Shaping a nanobody against an ArsR/SmtB family regulator

The surface this nanobody covers is mostly helical, with exposed hydrophobic side chains lying beside polar ones. It belongs to a metalloregulator ArsR/SmtB family transcription factor from an unclassified Spirosoma. All structures and binding outcomes here are computed, not measured.

Target sequence: MPNLSIDRAADVLKAVAHPSRIRIVLALTQQASINVSSLQQQLQLEQSLLSQHLTKLKDKKILISQRQGSEIYYSLADPTVVDVLQLMLILTESKRKHRV

Starting nanobody: EVQLQESGGGLVQAGGSLRLSCAASGSDVSDYAMGWYRQAPGKQREVVAVIAQYGGTGYVDSVKGRFTISRDNAKNTVYLQMNSLKPEDTAVYYCNVYDSLTLEIIEWGKGTLVTVSS

Folding the sequences together gives this model.
């Protein structure tokens, strides 16, 4: 990852350290970009809560946004975080199942 | 609906190599994390290797340094290169697709038998 430093990696990890923000990042793997209403529908989050999470991810440059008409579309600024999340979640499956 | 078909299994002597292929149809593998699992007789199916959507890979300790997972998105295919094979690697090998949002397994291949003789 040619543009990441240890300080940047810490910022990324802190920014995705929330279940809703992990779900937002994973939802963006399904589409190159997605508007807020589609994300809300997919994730079943209240709009104000979703907006707060999107802003936090954008401020840390995990996401970028682009206005198209009356809609704001979000996409991944750096898809590398997706691989980290996917590998962590898949490979720790046994530990996750034991967290009752 | 995604369909997965493995190939490349067979009988090989210990120390040998095999390359498994998992051809996908019905969906583009570049949209998913994919994995290889194996099931030895009388045992539960266990993860071997995972390739994440953007190319990151992970392995269980028993195969690290010997097995390599890769994908060719243009051919819609995932591979497992297996080197330095041991008799304990004998199993039916399955590829799979993970759901992008939940990361639960949503499809399995039919499996391909790998037999490693001593």
């Amino acid at each position: 990852m040619p543009n990441l430093s240890i300080d940047r990696a810490a910022d990324v990890l802190k920014a995705v350290a929330h279940p809703s923000r992990i779900r937002i990042v994973l939802a963006l793997t399904q589409q190159a970009s997605i508007n807020v209403s589609s994300l809300q529908q997919q994730l079943q989050l209240e709009q104000s809560l979703l907006s707060q999470h999107l802003t936090k991810l954008k401020d840390k440059k995990i996401l970028i946004s682009q206005r198209q008409g009356s809609e704001i579309y979000y996409s991944l600024a750096d898809p590398t975080v997706v691989d980290v999340l996917q590998l962590m979640l898949i490979l720790t499956e046994s530990k996750r199942k034991h967290r009752v | 609906e995604v369909q997965l078909q493995e190939s490349g299994g067979g009988l090989v002597q210990a120390g040998g190599s095999l390359r498994l292929s998992c051809a996908a149809s019905g969906s583009d593998v570049s949209d998913y994390a994919m994995g290889w699992y194996r099931q030895a007789p009388g045992k539960q199916r266990e993860v071997v290797a995972v390739i994440a959507q953007y190319g990151g890979t992970g392995y269980v300790d028993s195969v690290k340094g010997r097995f390599t997972i890769s994908r060719d998105n243009a051919k819609n295919t995932v591979y497992l290169q297996m080197n330095s094979l041991k008799p304990e690697d004998t199993a039916v090998y399955y590829c799979n697709v993970y759901d992008s949002l939940t990361l639960e397994i949503i499809e399995w291949g039919k499996g391909t038998l790998v037999t490693v003789s001593s």

Numbering runs sequentially along each chain, not by an antibody scheme. Initially, the binder's CDR2 loop sits around target Asp83 and Leu87, while CDR3 reaches from target Ala27 to Ile90. Each mutant is made from and compared with the best design so far, called the working design.

Q: Is a gain, a loss or no change predicted from Y54T and G58I?

A: A large loss. In CDR2, Tyr54 rests against target Pro79, Val82 and Asp83, while Gly58 grazes target Leu87 and Leu91. The mutant cannot be placed reliably, so lost aromatic packing and crowding by isoleucine are only possibilities.

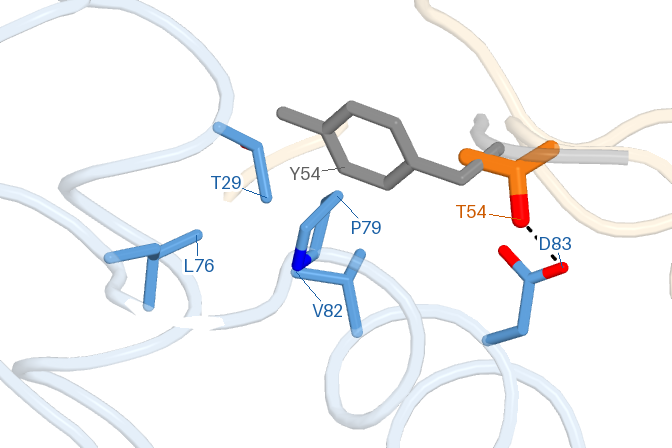
Y54T is shown near target Pro79, Val82 and Asp83, with the old side chain gray, the new one orange and target residues blue. Dashes in these pictures mark polar contacts in a single prediction; the text counts only contacts that most of the models share.

Q: In modelled binding, is G56V with Y98L an improvement or a regression?

A: A severe regression. The backbone of Gly56 hydrogen bonds to target Asp83, and Tyr98 in CDR3 leans on target Ile90. Valine may strain the loop, or leucine may cover less surface, but the mutant's placement is too uncertain to tell.

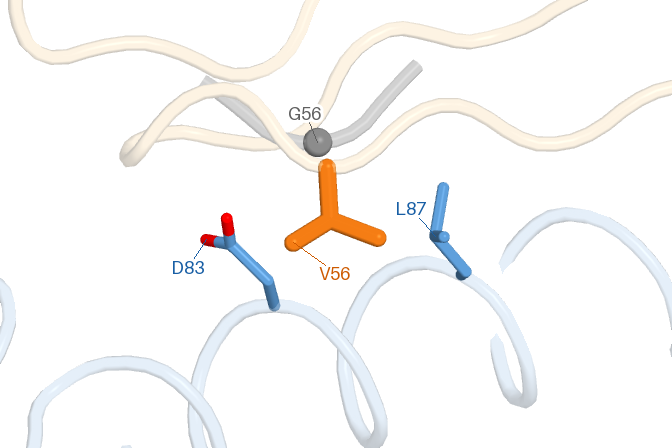
G56V is shown with target Asp83 and Leu87.

Q: How does Q53L with I105V compare with the working design in predicted affinity?

A: It does better, and both mutations are kept. Leu53 gives up glutamine's hydrogen bond to the target Thr29 backbone but still touches that residue, adding packing against target Val82 and a backbone bond to Asp83. Leucine plausibly suits this partly nonpolar spot. In CDR3, Val105 skims target Arg99 where isoleucine has no steady contact, and it may also contribute.

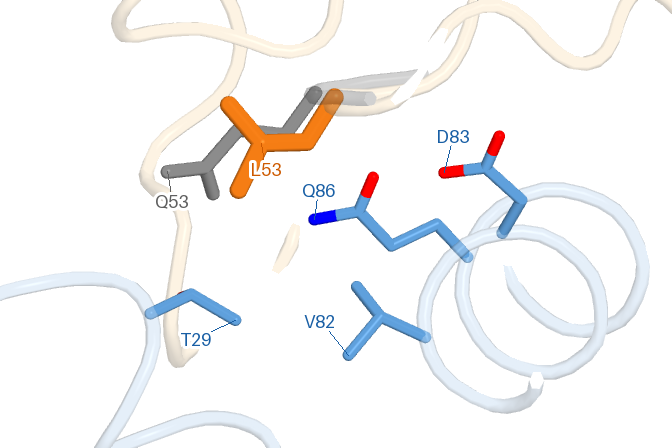
Q53L is shown with target Thr29, Val82, Asp83 and Gln86.

Q: Gain, loss or no change in expected binding from Y54K and L103E?

A: A large loss. Lys54 lacks tyrosine's contact with target Val82. In CDR3, Glu103 trades leucine's packing against target Gln86, Leu89 and Ile90 for a backbone bond to Lys97. Charged side chains probably suit these greasy patches poorly.

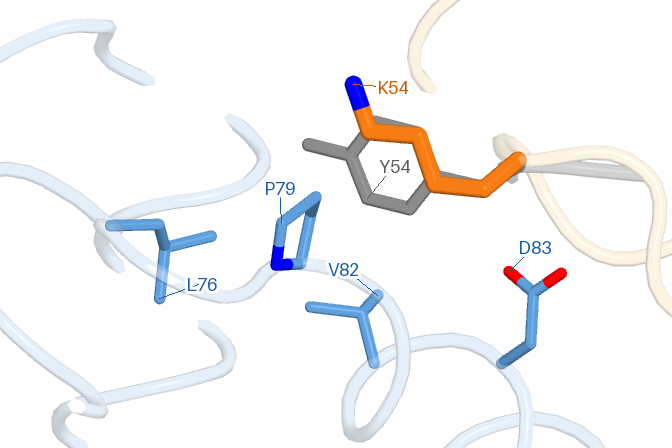
Y54K is shown with target Pro79, Val82 and Asp83.

Q: Is A33V with L101Y a predicted improvement or a regression?

A: An improvement, and both join the working design. In CDR1, Val33 settles against target Gln86, which alanine hardly reaches. In CDR3, Tyr101 keeps leucine's contacts with target Leu26 and Ala27 and extends to Gln30. Binder Ser100 gains hydrogen bonds to target Thr29 and Gln86, though binder Leu53 leaves target Val82. Either larger side chain may fill the interface better.

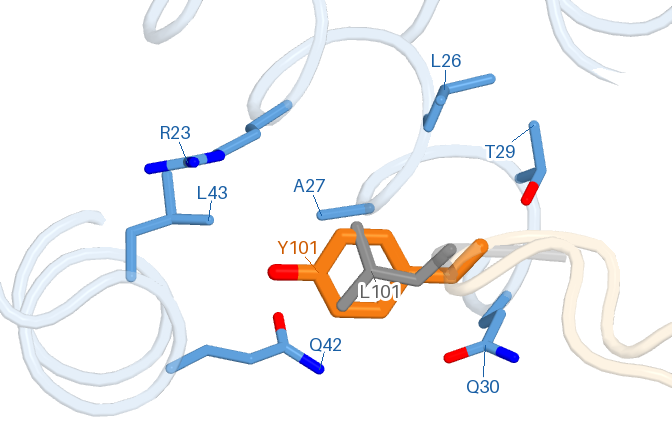
L101Y is shown with target Leu26, Ala27 and Gln30.

Q: How does the computed affinity of L53F with Y54L compare with the working design's?

A: It falls short. Phe53 gains contact with target Val82 as Leu54 loses it, and binder Ser100 loses its bond to target Thr29. A ring at position 53 apparently does not make up for removing its neighbor's.

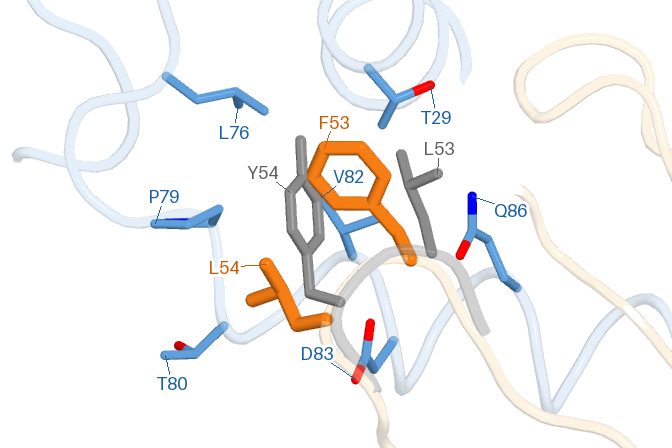
L53F and Y54L are shown with target Thr29, Pro79, Val82 and Asp83.

Q: Is a gain, a loss or no change expected from L53V and Y101L?

A: A large loss. The shorter Val53 loses contact with target Thr29 and the backbone bond to Asp83. Leu101 touches target Ala27 and Leu43 but gives up Leu26 and Gln30. Binder Ser100 also loses its hydrogen bonds, suggesting that the loops sit less well.

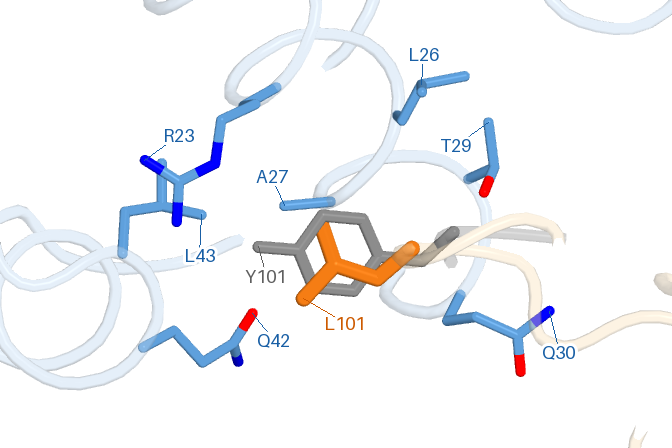
Y101L is shown with target Leu26, Ala27, Gln30 and Leu43.

Q: For predicted binding, is L53R with G58R an improvement or a regression?

A: A steep regression. Arg53 only brushes target Thr29 and Asp83, without leucine's backbone bonds. Arg58 presses on target Leu87 and Leu91, which glycine scarcely meets, but a charge beside these leucines is probably costly.

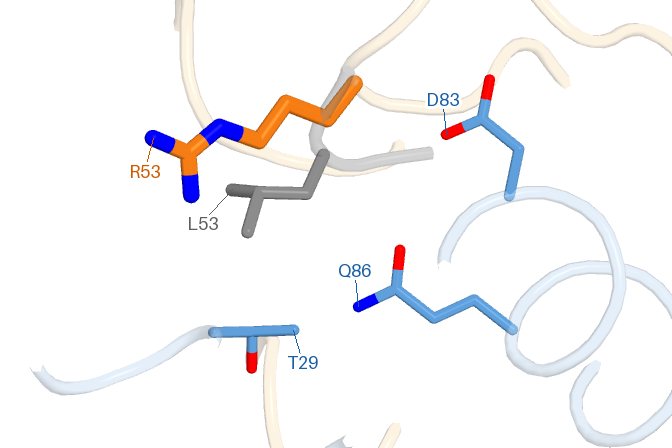
L53R is shown with target Thr29, Asp83 and Gln86.

Q: Where does Y54L with Y98F stand against the working design in modelled affinity?

A: Below it. Phe98 keeps tyrosine's contact with target Ile90, whereas Leu54 again misses target Val82, which binder Leu53 picks up. The missing ring at 54 is a plausible cause, although the hydroxyl at 98 could matter too.

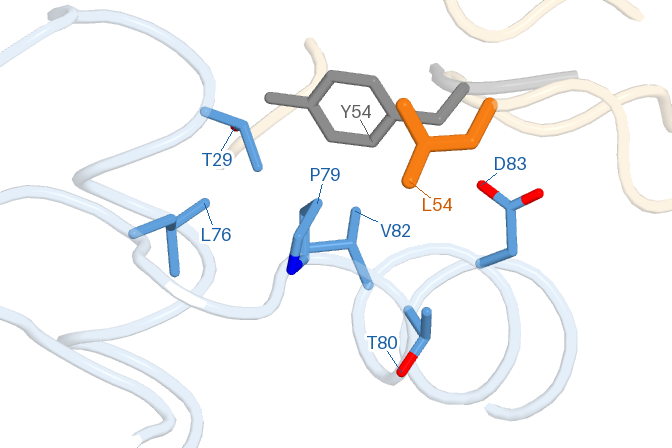
Y54L is shown with target Pro79, Val82 and Asp83.

Q: Gain, loss or no change in computed binding from Y54F and S100T?

A: A gain, and both are carried forward. Phe54 keeps a ring against target Pro79 and Val82 and the backbone bond to Asp83, though it no longer packs against that aspartate. In CDR3, Thr100 preserves serine's bonds to target Thr29 and Gln86. The contacts do not explain the gain.

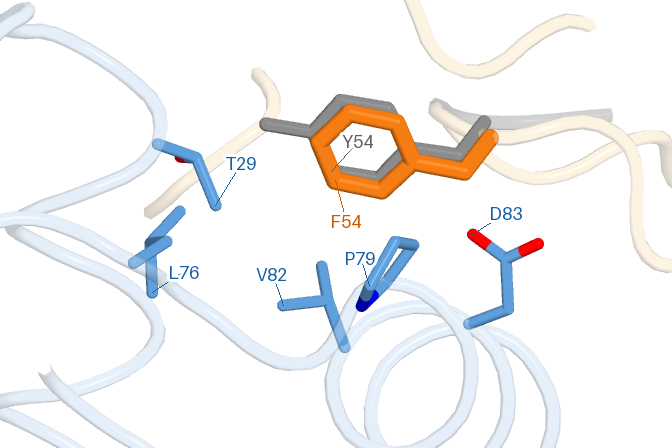
Y54F is shown with target Pro79, Val82 and Asp83.

Q: Is A52L with G58T expected to be an improvement or a regression?

A: A major regression. Leu52 adds target Gln86 to alanine's contacts with Asp83 and Leu87, and Thr58 meets target Leu87 more fully than glycine. However, binder Val33, Val47 and Val50 lose target Gln86, Leu91 and Leu87, respectively. The added bulk may prop the surfaces apart.

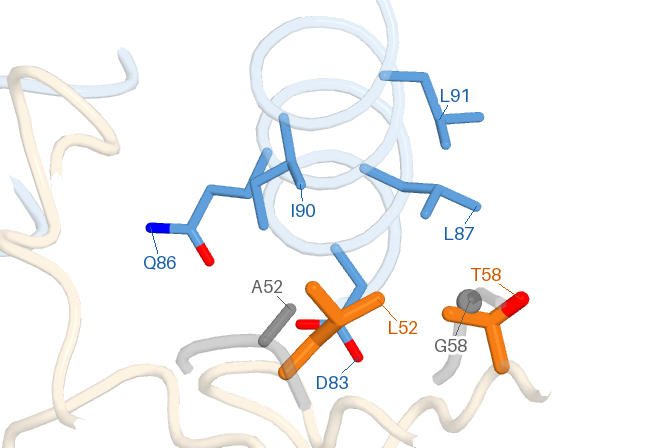
A52L and G58T are shown with target Asp83, Gln86, Leu87 and Leu91.

Q: How does F54Y with T100Y compare with the working design in predicted affinity?

A: It falls far short. Tyr54 adds a bond to the target Thr29 backbone, but Tyr100 replaces threonine's bond to that residue with packing. Binder Asp99 and Tyr101 both lose their hold on target Gln30, so a ring at 100 may displace its neighbors.

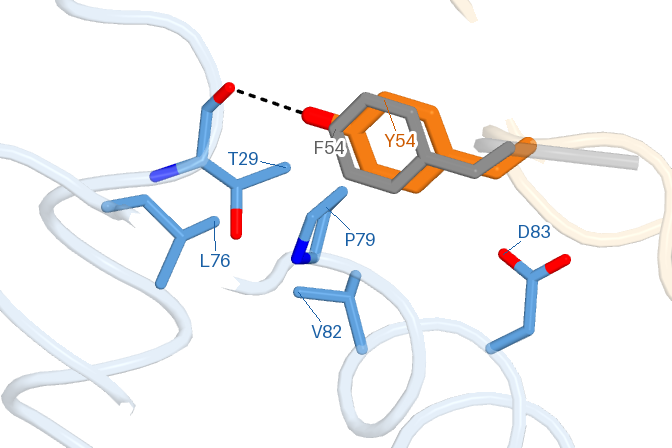
F54Y is shown with target Thr29, Pro79, Val82 and Asp83.

Q: Is a gain, a loss or no change predicted from G55E and T100I?

A: A large loss. Glu55 keeps glycine's backbone bond to target Asp83 but may be repelled by its charge. Ile100 touches target Thr29 with no hydroxyl to bond to it, and the bond from binder Asp99 to target Gln30 disappears.

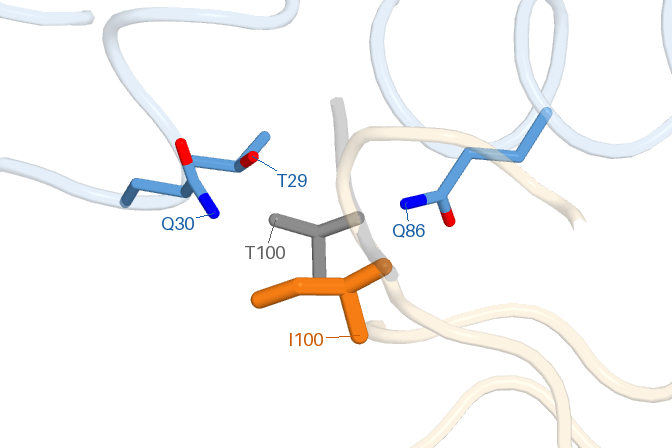
T100I is shown with target Thr29, Gln30 and Gln86.

Q: In modelled binding, is G56S with T57S an improvement or a regression?

A: Neither; it performs about on par, and the working design stays. Ser56 keeps the backbone bond to target Asp83 and adds packing and a side-chain bond there. Ser57, like threonine, only grazes target Leu87. The new bond may merely repay the cost of displacing water.

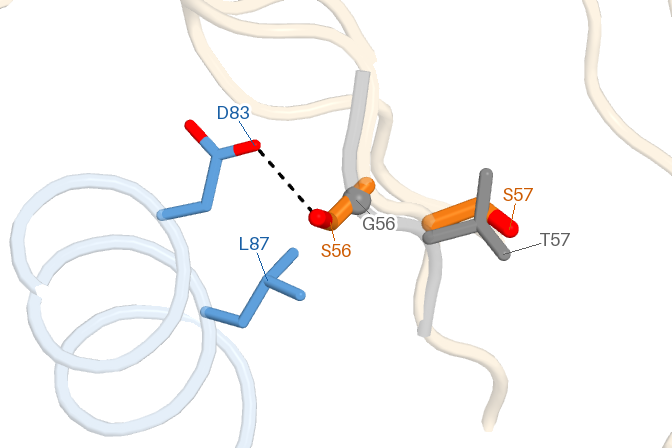
G56S and T57S are shown with target Asp83 and Leu87.

Q: How does the expected affinity of G55N with T100D compare with the working design's?

A: It is much weaker. Asn55 and Asp100 keep the backbone bonds to target Asp83 and Gln86, respectively. Yet position 100 loses its bond to target Thr29, and binder Asp99 its bond to target Gln30. Losing threonine's hydroxyl or glycine's flexibility could be responsible.

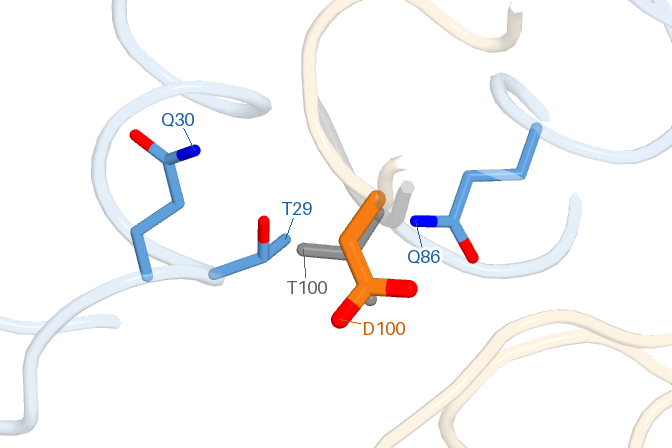
T100D is shown with target Thr29, Gln30 and Gln86.

Q: Gain, loss or no change in predicted binding from F54Y and G58Y?

A: A loss. Tyr54 makes the same contacts as phenylalanine. Tyr58 lies against target Leu91, which glycine only skims, while binder framework residue Val47 loses that contact. The new ring may simply displace existing packing.

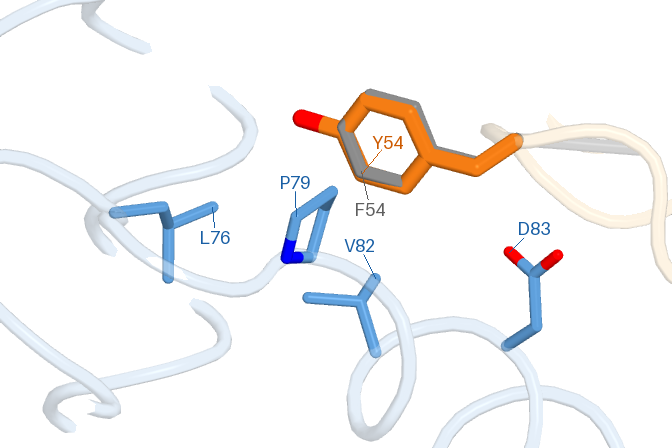
F54Y is shown with target Leu76, Pro79, Val82 and Asp83.

The best design overall carries A33V, Q53L, Y54F, S100T, L101Y and I105V. It is predicted to bind far better than the start, with a confidently modelled interface.

Final nanobody: EVQLQESGGGLVQAGGSLRLSCAASGSDVSDYVMGWYRQAPGKQREVVAVIALFGGTGYVDSVKGRFTISRDNAKNTVYLQMNSLKPEDTAVYYCNVYDTYTLEVIEWGKGTLVTVSS

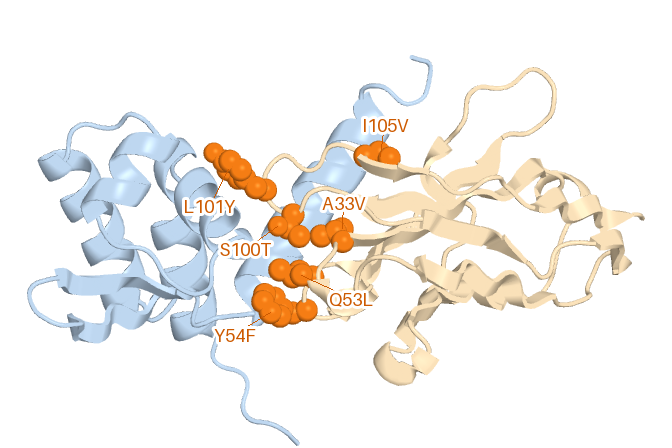
The final complex is shown with the target pale blue, the binder pale orange and side chains that differ from the start as orange spheres.

The predictions favor a binder whose CDR2 backbone, from positions 53 to 56, hydrogen bonds to target Asp83, with leucine at 53 beside target Thr29 and an aromatic ring at 54 over target Pro79 and Val82. In CDR3, they favor a small hydroxyl side chain at 100 for target Thr29, Asp99 bonding to target Gln30, and Tyr101 spread across target Arg23, Leu26, Ala27 and Gln30. Binder Val33, Val47, Val50, Tyr98 and Leu103 supply largely nonpolar cover along the target helix from Gln86 to Leu91.

Mutants fare worse with charge at binder positions 53, 54 or 103, extra bulk at 52 or 58, a replacement for Gly55, or a bulky or acidic residue at 100. Because the mutations come in pairs, each of these preferences is an inference.